# Antibody variants against phenyloxazoline synthase MbtB

Target, MbtB from Actinomycetes: MDKSPNPTEQDLRETLAPLLGIDPAEIDPDANLVVLGLSSLEIMRLISRWRKSGVPAQFDALVAAPTLNGWIAHFAAVTGAPAVESGTGR

Starting Fv (heavy chain H:, light chain L:, each numbered sequentially; target residues carry no prefix): VH: QVQLVQSGAEVKKPGASVKVSCKGSGYTFTSNAIHWVRQAPGQRLEWIGEINPLRGLTKYNQKFKGRVTLTVDISASTAYMELSSLRSEDTAVYYCARVEILRALGIWGQGTLVTVSS VL: DVVMTQSPLSLPVTPGEPASISCRSSQSLYLVDGFNLVNWYLQKPGQSPQLLIYGASNRFSGVPDRFSGSGSGTDFTLKISRVEAEDVGVYYCMQVYLEPYTFGQGTKVEIK

The two are predicted to dock like this:
Amino acid sequence: MDKSPNPTEQDLRETLAPLLGIDPAEIDPDANLVVLGLSSLEIMRLISRWRKSGVPAQFDALVAAPTLNGWIAHFAAVTGAPAVESGTGR
Amino acid sequence: QVQLVQSGAEVKKPGASVKVSCKGSGYTFTSNAIHWVRQAPGQRLEWIGEINPLRGLTKYNQKFKGRVTLTVDISASTAYMELSSLRSEDTAVYYCARVEILRALGIWGQGTLVTVSS
Amino acid sequence: DVVMTQSPLSLPVTPGEPASISCRSSQSLYLVDGFNLVNWYLQKPGQSPQLLIYGASNRFSGVPDRFSGSGSGTDFTLKISRVEAEDVGVYYCMQVYLEPYTFGQGTKVEIK
Repeated sequence: MDKSPNPTEQDLRETLAPLLGIDPAEIDPDANLVVLGLSSLEIMRLISRWRKSGVPAQFDALVAAPTLNGWIAHFAAVTGAPAVESGTGR
Repeated sequence: QVQLVQSGAEVKKPGASVKVSCKGSGYTFTSNAIHWVRQAPGQRLEWIGEINPLRGLTKYNQKFKGRVTLTVDISASTAYMELSSLRSEDTAVYYCARVEILRALGIWGQGTLVTVSS
Repeated sequence: DVVMTQSPLSLPVTPGEPASISCRSSQSLYLVDGFNLVNWYLQKPGQSPQLLIYGASNRFSGVPDRFSGSGSGTDFTLKISRVEAEDVGVYYCMQVYLEPYTFGQGTKVEIK
């Protein structure tokens, strides 16, 4: 059993905040990151980094649910780890 | 029709500043980043920086550190590049260009010649 | 900085003949899912650059199909299957993988 490579919600906030120009704490976990200004190239660069760390993230899945919560769920799905929910139980 | 129209040619003395404008039309100005690129006579193209109009986020070529400032006026659909402490080697044509997918520069302004001479 | 090296720097051609321009990068430009972060431009005499190819192999809208791009990693090629008189100018590759984004030296295509 490898240690989990999945970014946490806080990891995502710290990674995305400088790309979006928003305080990490201000990113609503259900806000559409593409509407907030995240570009397709930025998503592809993140995928490249995540794949190198053992998270085989897929572009189509990330743009289909482009939120912190959607991405956390995708990471869990592609690595077989349980999803870590952001606030309310699901 | 998507267009970028730049301000006219400038002649400056060393030590001065120049501010070049780039007005976008035919598209939603905040939907695409703008790159600035220059070309000195007989030389290759050189990237200066990028501005995303949505929140004014900038990226700069560190070669120009402290001398270049990129800004936007969203209400005027206009991007600006200001280059300070001009030197003779800053003589070039300055271009703005709209970023497409994969950071490709698909729409270019007509260019602005900036001449720096004593 | 990522260095982009074009070859040849000067390419005299006869109209109707093919042309091929090489661009090599000092490091891999491959990102993910087949995307390589290199774009090709043509600067015709007295004009602004115009985009030909993005992502190494994708023709930009309105670009004639005689232009094609290929390659992956560090080696990229722009081909013109049959050069026309309006294709003269300087061709540049540009990497957009790592800041600062950089251009090759240019390849001047001219009619001999």

All structures and binding effects here are computed predictions, not measurements.

## 1. H:N52K

H:N52, in CDR-H2, only grazes G37. As a variant of the starting design, H:N52K is predicted to be a stronger binder. The lysine hydrogen-bonds to the L19 and G37 backbones and forms a salt bridge with E42, probably because its long, charged side chain reaches partners that asparagine cannot. This variant becomes the parent.

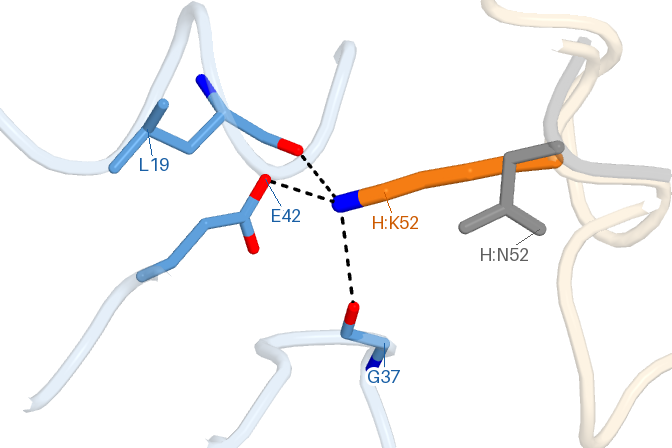
H:N52K beside L19, G37 and E42, with the old side chain gray, the new one orange and target residues blue. Each close-up shows one of several predicted models, with close polar atoms joined by dashes; the text counts only contacts that most of the models share.

## 2. H:R103G and L:L37I

H:R103 (CDR-H3) rests against L41, close to the like charge of R45, and L:L37 (CDR-L1) also contacts L41. Predicted effect on affinity: beneficial. Glycine hardly reaches L41, while isoleucine keeps its contact. H:L102 gains a backbone hydrogen bond to S40 and L:L31 packs against S48, although H:K59 now approaches R45. Removing the arginine's repulsion may help, but neither edit is isolated. Both carry forward.

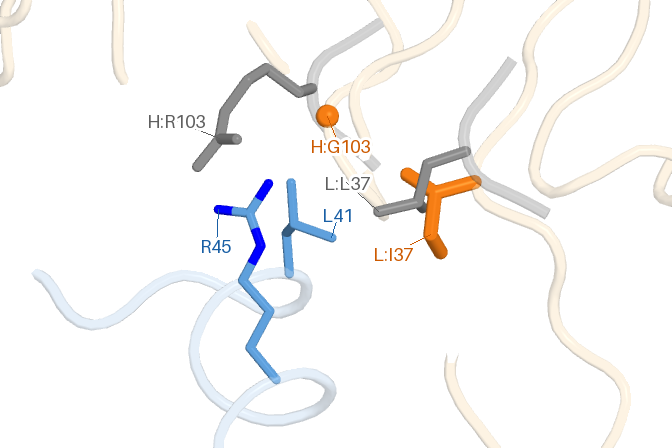
L:L37I and H:R103G with L41 and R45.

## 3. H:R55L and L:L31V

H:R55 (CDR-H2) hydrogen-bonds to the L20 and L36 backbones and lies against I22. L:L31 (CDR-L1) contacts M44, R45 and S48, with a backbone hydrogen bond to S48. This variant is predicted to bind much worse. H:L55 keeps only I22, and L:V31 keeps only M44 and the backbone bond. Lost hydrogen bonds, reduced packing or both could be responsible. The parent stays.

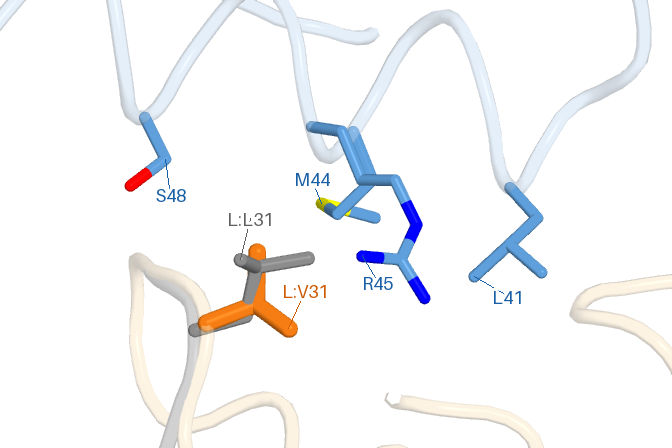
L:L31V with L41, M44, R45 and S48.

## 4. H:L57R and L:L98I

H:L57 (CDR-H2) sits against L20 and G21, and L:L98 (CDR-L3) brushes R45. With these edits, computed affinity decreases relative to the parent. Arginine trades the packing for a hydrogen bond to the P18 backbone, possibly a poor exchange, while isoleucine stays marginal. Neither is kept.

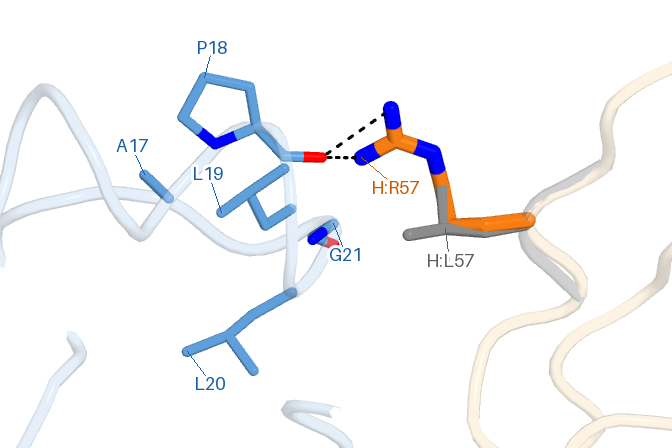
H:L57R beside target residues A17 to G21.

## 5. L:L31W and L:V32K

In CDR-L1, L:L31 covers M44, R45 and S48, and L:V32 covers M44, I47, S48 and R51. The variant is modelled as a far weaker binder than the parent. Tryptophan only skims M44, and lysine holds no stable contact. The ring may be too bulky, and a positive charge may sit badly near R51. Both are dropped.

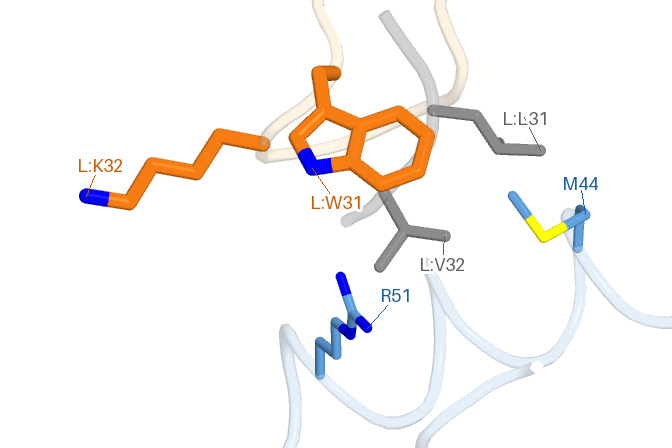
L:L31W and L:V32K with M44 and R51, the old binder overlaid on the new pose.

## 6. L:V96I

L:V96 (CDR-L3) touches L41, and its backbone hydrogen-bonds to R45. Effect on affinity: none expected. Isoleucine keeps the bond but loses the L41 contact, suggesting that this packing matters little. Valine stays.

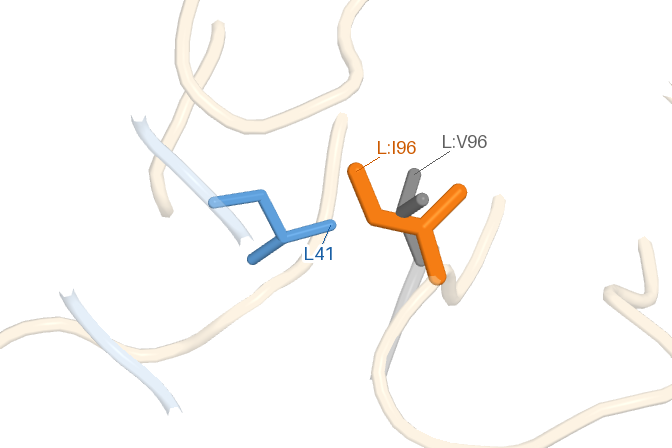
L:V96I with L41.

## 7. H:L57W and H:I101N

H:L57 lies on L20 and G21, while H:I101 (CDR-H3) grazes S40. This variant is predicted to bind worse. Tryptophan packs against P18 and G21 and hydrogen-bonds to the P18 backbone; asparagine remains peripheral. As with arginine at H:57, a larger residue gives up L20 for P18, which may be the cost, though H:I101N could contribute. The parent is unchanged.

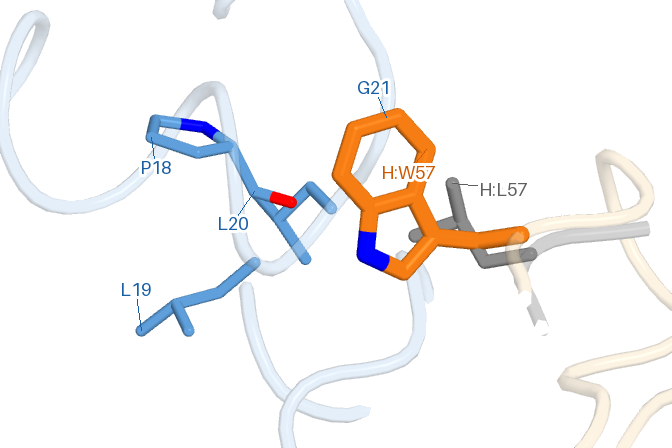
H:L57W with P18, L19, L20 and G21.

## 8. H:K52Y and L:D33Q

H:K52 bonds to L19, G37 and E42, and L:D33 (CDR-L1) forms a salt bridge with R51. Predicted affinity falls sharply relative to the parent. The variant has no reliable modelled pose, so its contacts cannot be read. Removing the charges behind both salt bridges is a plausible cause. Neither edit is retained.

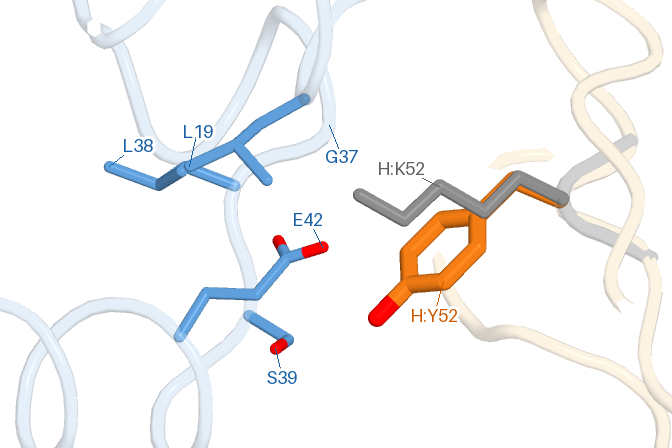
H:K52Y laid onto the parent's pose, near L19, G37 and E42.

## 9. H:L57V and H:L102W

H:L57 contacts L20 and G21. H:L102 (CDR-H3) rests on M44 and makes a backbone hydrogen bond to S40. The variant is predicted to be about as effective a binder as the parent. Valine only skims P18 to G21; tryptophan loses the bond but packs against S40, M44 and F59. Gains and losses may cancel. The parent stays.

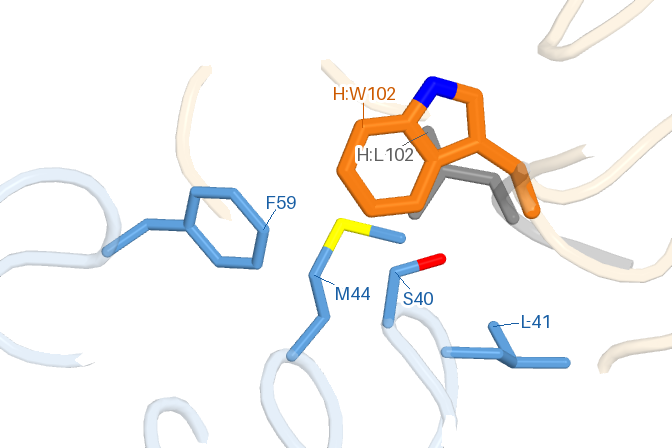
H:L102W with S40, L41, M44 and F59.

## 10. H:I101L

H:I101 makes only glancing contact with S40. Expected effect on affinity: essentially none. Leucine is equally peripheral, which probably explains the tolerance, even though L:V32 loses contact with I47. The edit is not kept.

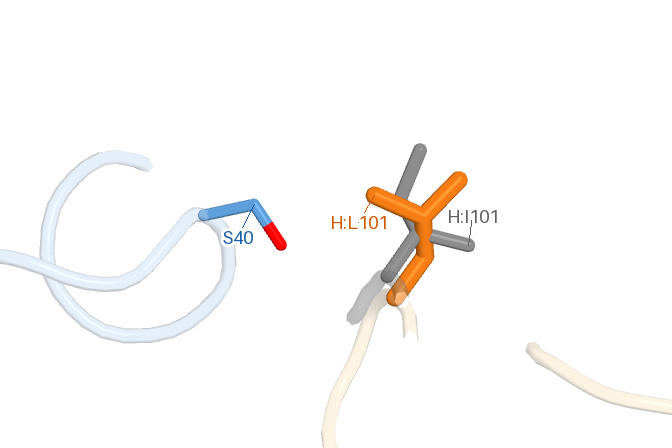
H:I101L with S40.

## 11. L:L31K and L:Y101P

L:L31 nestles against M44, R45 and S48, and L:Y101 (CDR-L3) brushes R45. In the model, this variant binds worse. Neither new residue holds a lasting contact. CDR-L1 engages differently: L:Y30 meets S48, L:D33 packs against F59 and bonds to its backbone, and L:V32 leaves R51. These contacts apparently fail to compensate, and lysine may be unwelcome near R45. Both edits are dropped.

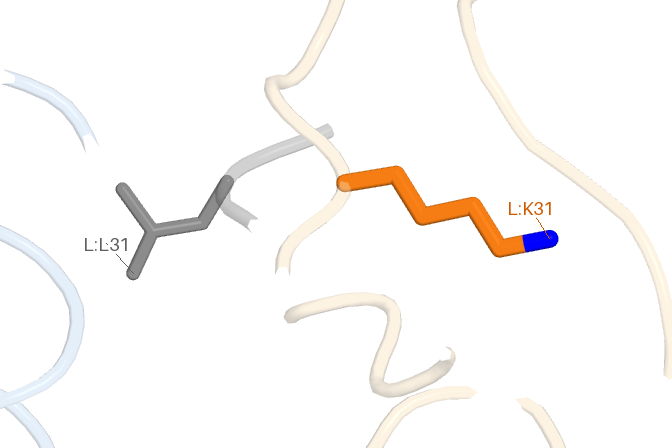
L:L31K, with the old binder overlaid on the new pose and no target residue near enough to draw.

## 12. L:I37L and L:E99Y

L:I37 contacts L41, whereas L:E99 (CDR-L3) has no consistent target partner. Computed affinity roughly matches the parent's. Leucine still meets L41, tyrosine finds no partner, L:V32 loses M44, and H:K59 moves away from R45. Either aliphatic residue seems adequate at L:37. The parent stands.

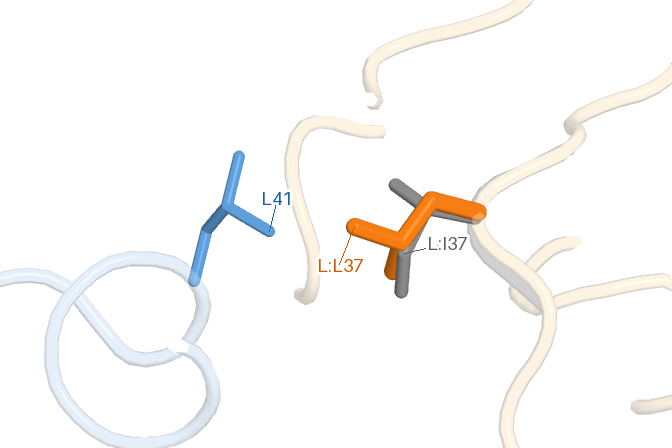
L:I37L with L41.

## 13. L:L31N and L:V96L

L:L31 packs against M44, R45 and S48 and bonds to S48; L:V96 touches L41 and bonds to R45. The variant is predicted to be a weaker binder than the parent. Leucine preserves the L:96 contacts, while asparagine holds none steadily. That pattern points toward lost hydrophobic packing at L:31, without isolating it. Neither edit carries forward.

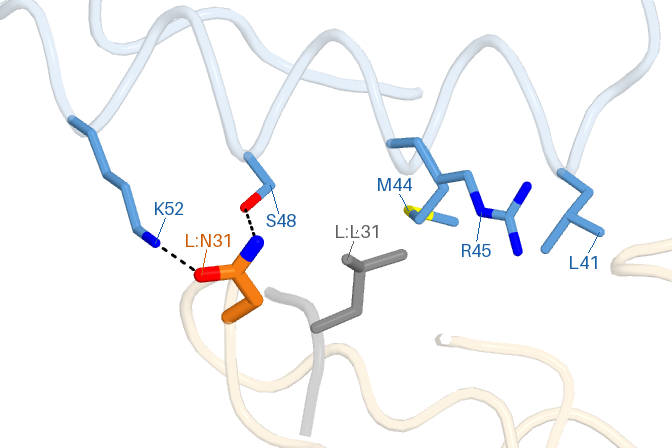
L:L31N with target residues L41, M44, R45, S48 and K52.

## 14. L:F35Y

L:F35 (CDR-L1) leans on M44. Effect on affinity: none expected. Tyrosine keeps that contact, and its added hydroxyl appears to contribute nothing. The parent is unchanged.

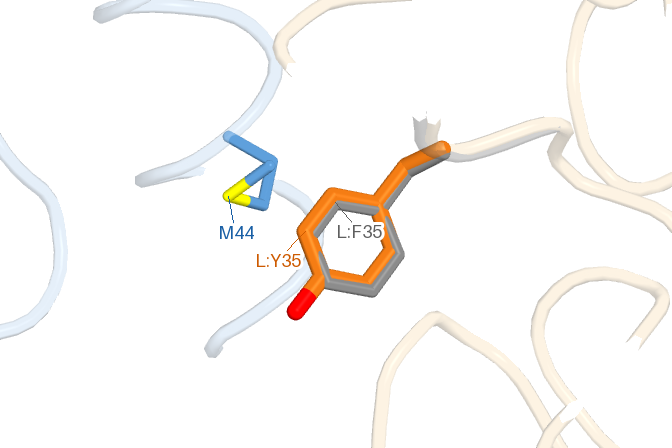
L:F35Y with M44.

## 15. L:Y97L and L:Y101P

L:Y97 (CDR-L3) hydrogen-bonds to R45 through its backbone, and L:Y101 grazes the same residue. This variant is expected to bind about the same. Leucine keeps the bond, which probably needs no particular side chain. Proline loses the glancing contact and L:V32 leaves M44, with no evident net cost. Neither edit is kept.

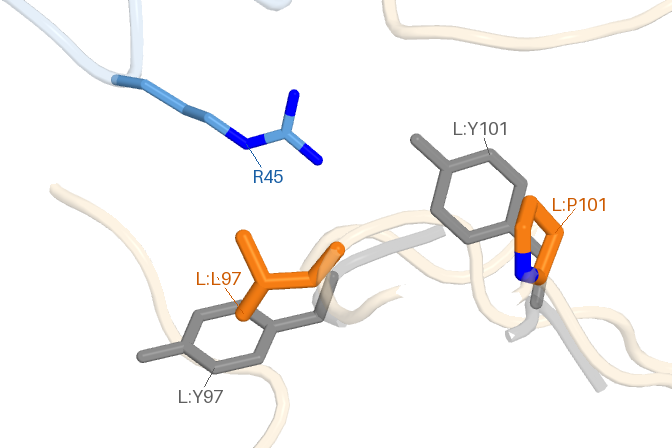
L:Y97L and L:Y101P with R45.

## 16. L:V96I and L:L98H

L:V96 contacts L41 and bonds to R45, which L:L98 only brushes. Predicted affinity is about level with the parent's. Isoleucine again loses L41, histidine has no stable partner, and L:V32 loses M44. The backbone bond to R45 survives and may be what matters here. The parent stays.

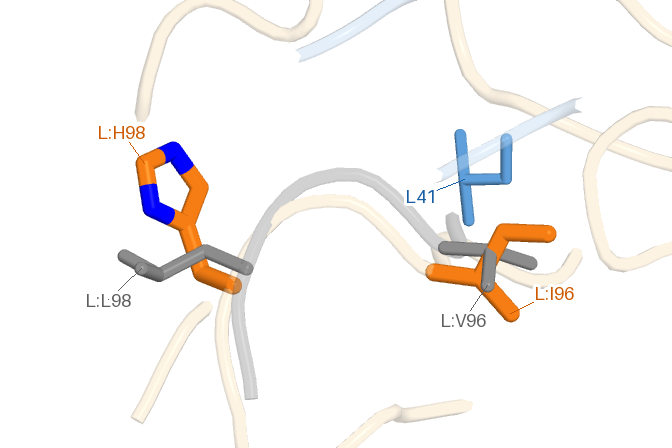
L:V96I and L:L98H with L41.

## 17. L:F35L and L:I37L

L:F35 sits against M44, and L:I37 against L41. The variant is predicted to be a stronger binder than the parent. The leucines keep the same partners. H:L102 adds packing against S40, H:K59 moves away from R45, and L:V32 loses M44. Those shifts also occur in variants that do not improve, so the contacts leave the gain unexplained; the leucines may simply fit the helix better. Both carry forward.

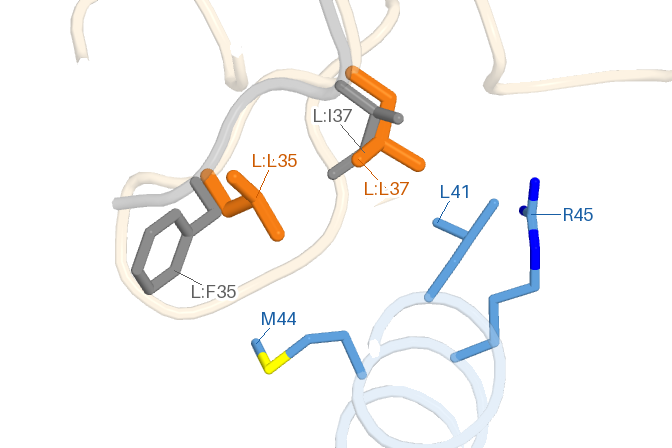
L:I37L and L:F35L with L41, M44 and R45.

## 18. H:K52H and H:G103L

H:K52 bonds to L19, G37 and E42, and H:G103 scarcely reaches L41. This variant is predicted to bind far worse. Leucine gains packing against L41, but histidine holds no contact, H:L54 loses L36, and H:L102 loses S40. Shorter and mostly uncharged, histidine probably cannot replace lysine, though bulk at H:103 may also disturb CDR-H3. Both are dropped.

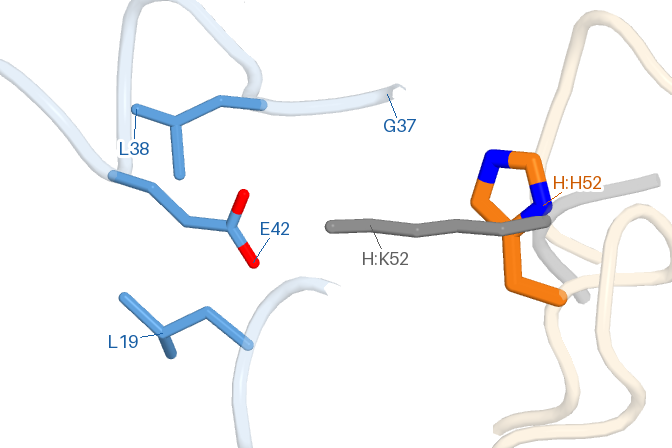
H:K52H with L19, G37, L38 and E42.

## The best design and what the predictions favor

Variant 17 ranks highest, with predicted binding far better than the start's and a confidently modelled interface. Its net edits are H:N52K, H:R103G and L:F35L, since L:37 returns to leucine.

Sequence: VH: QVQLVQSGAEVKKPGASVKVSCKGSGYTFTSNAIHWVRQAPGQRLEWIGEIKPLRGLTKYNQKFKGRVTLTVDISASTAYMELSSLRSEDTAVYYCARVEILGALGIWGQGTLVTVSS VL: DVVMTQSPLSLPVTPGEPASISCRSSQSLYLVDGLNLVNWYLQKPGQSPQLLIYGASNRFSGVPDRFSGSGSGTDFTLKISRVEAEDVGVYYCMQVYLEPYTFGQGTKVEIK

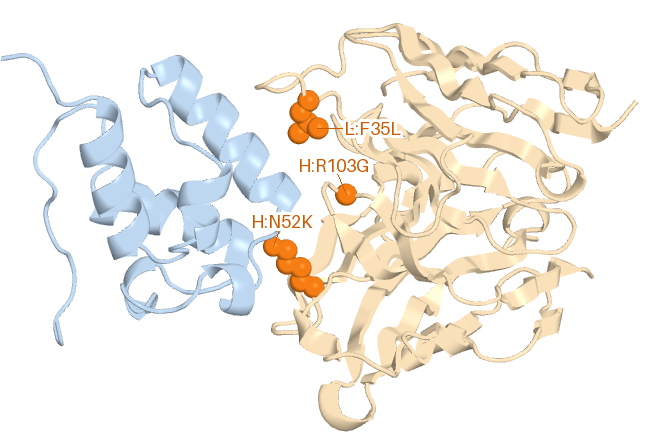
The whole complex, with the target pale blue, the binder pale orange and side chains that differ from the start as orange spheres.

In CDR-H2, the predictions favor long, positive side chains that reach the target's backbone: lysine at H:52 for L19 and G37, with its salt bridge to E42, and arginine at H:55 for L20 and L36. A modest aliphatic residue suits H:57, beside G21.

Along the helix from S40 to R51, they favor compact hydrophobic residues: leucine at L:31, L:35, L:37 and H:102, and valine at L:32. Aspartate at L:33 pairs with R51, and glycine is preferred at H:103. L:96 and L:97 hold R45 through their backbones and tolerate the substitutions tried.

The predictions argue against removing the salt bridges, replacing L:L31 or H:R55, enlarging H:57, and placing positive charge near R45 or R51. Most of these preferences rest on paired edits, so each position's share remains an inference.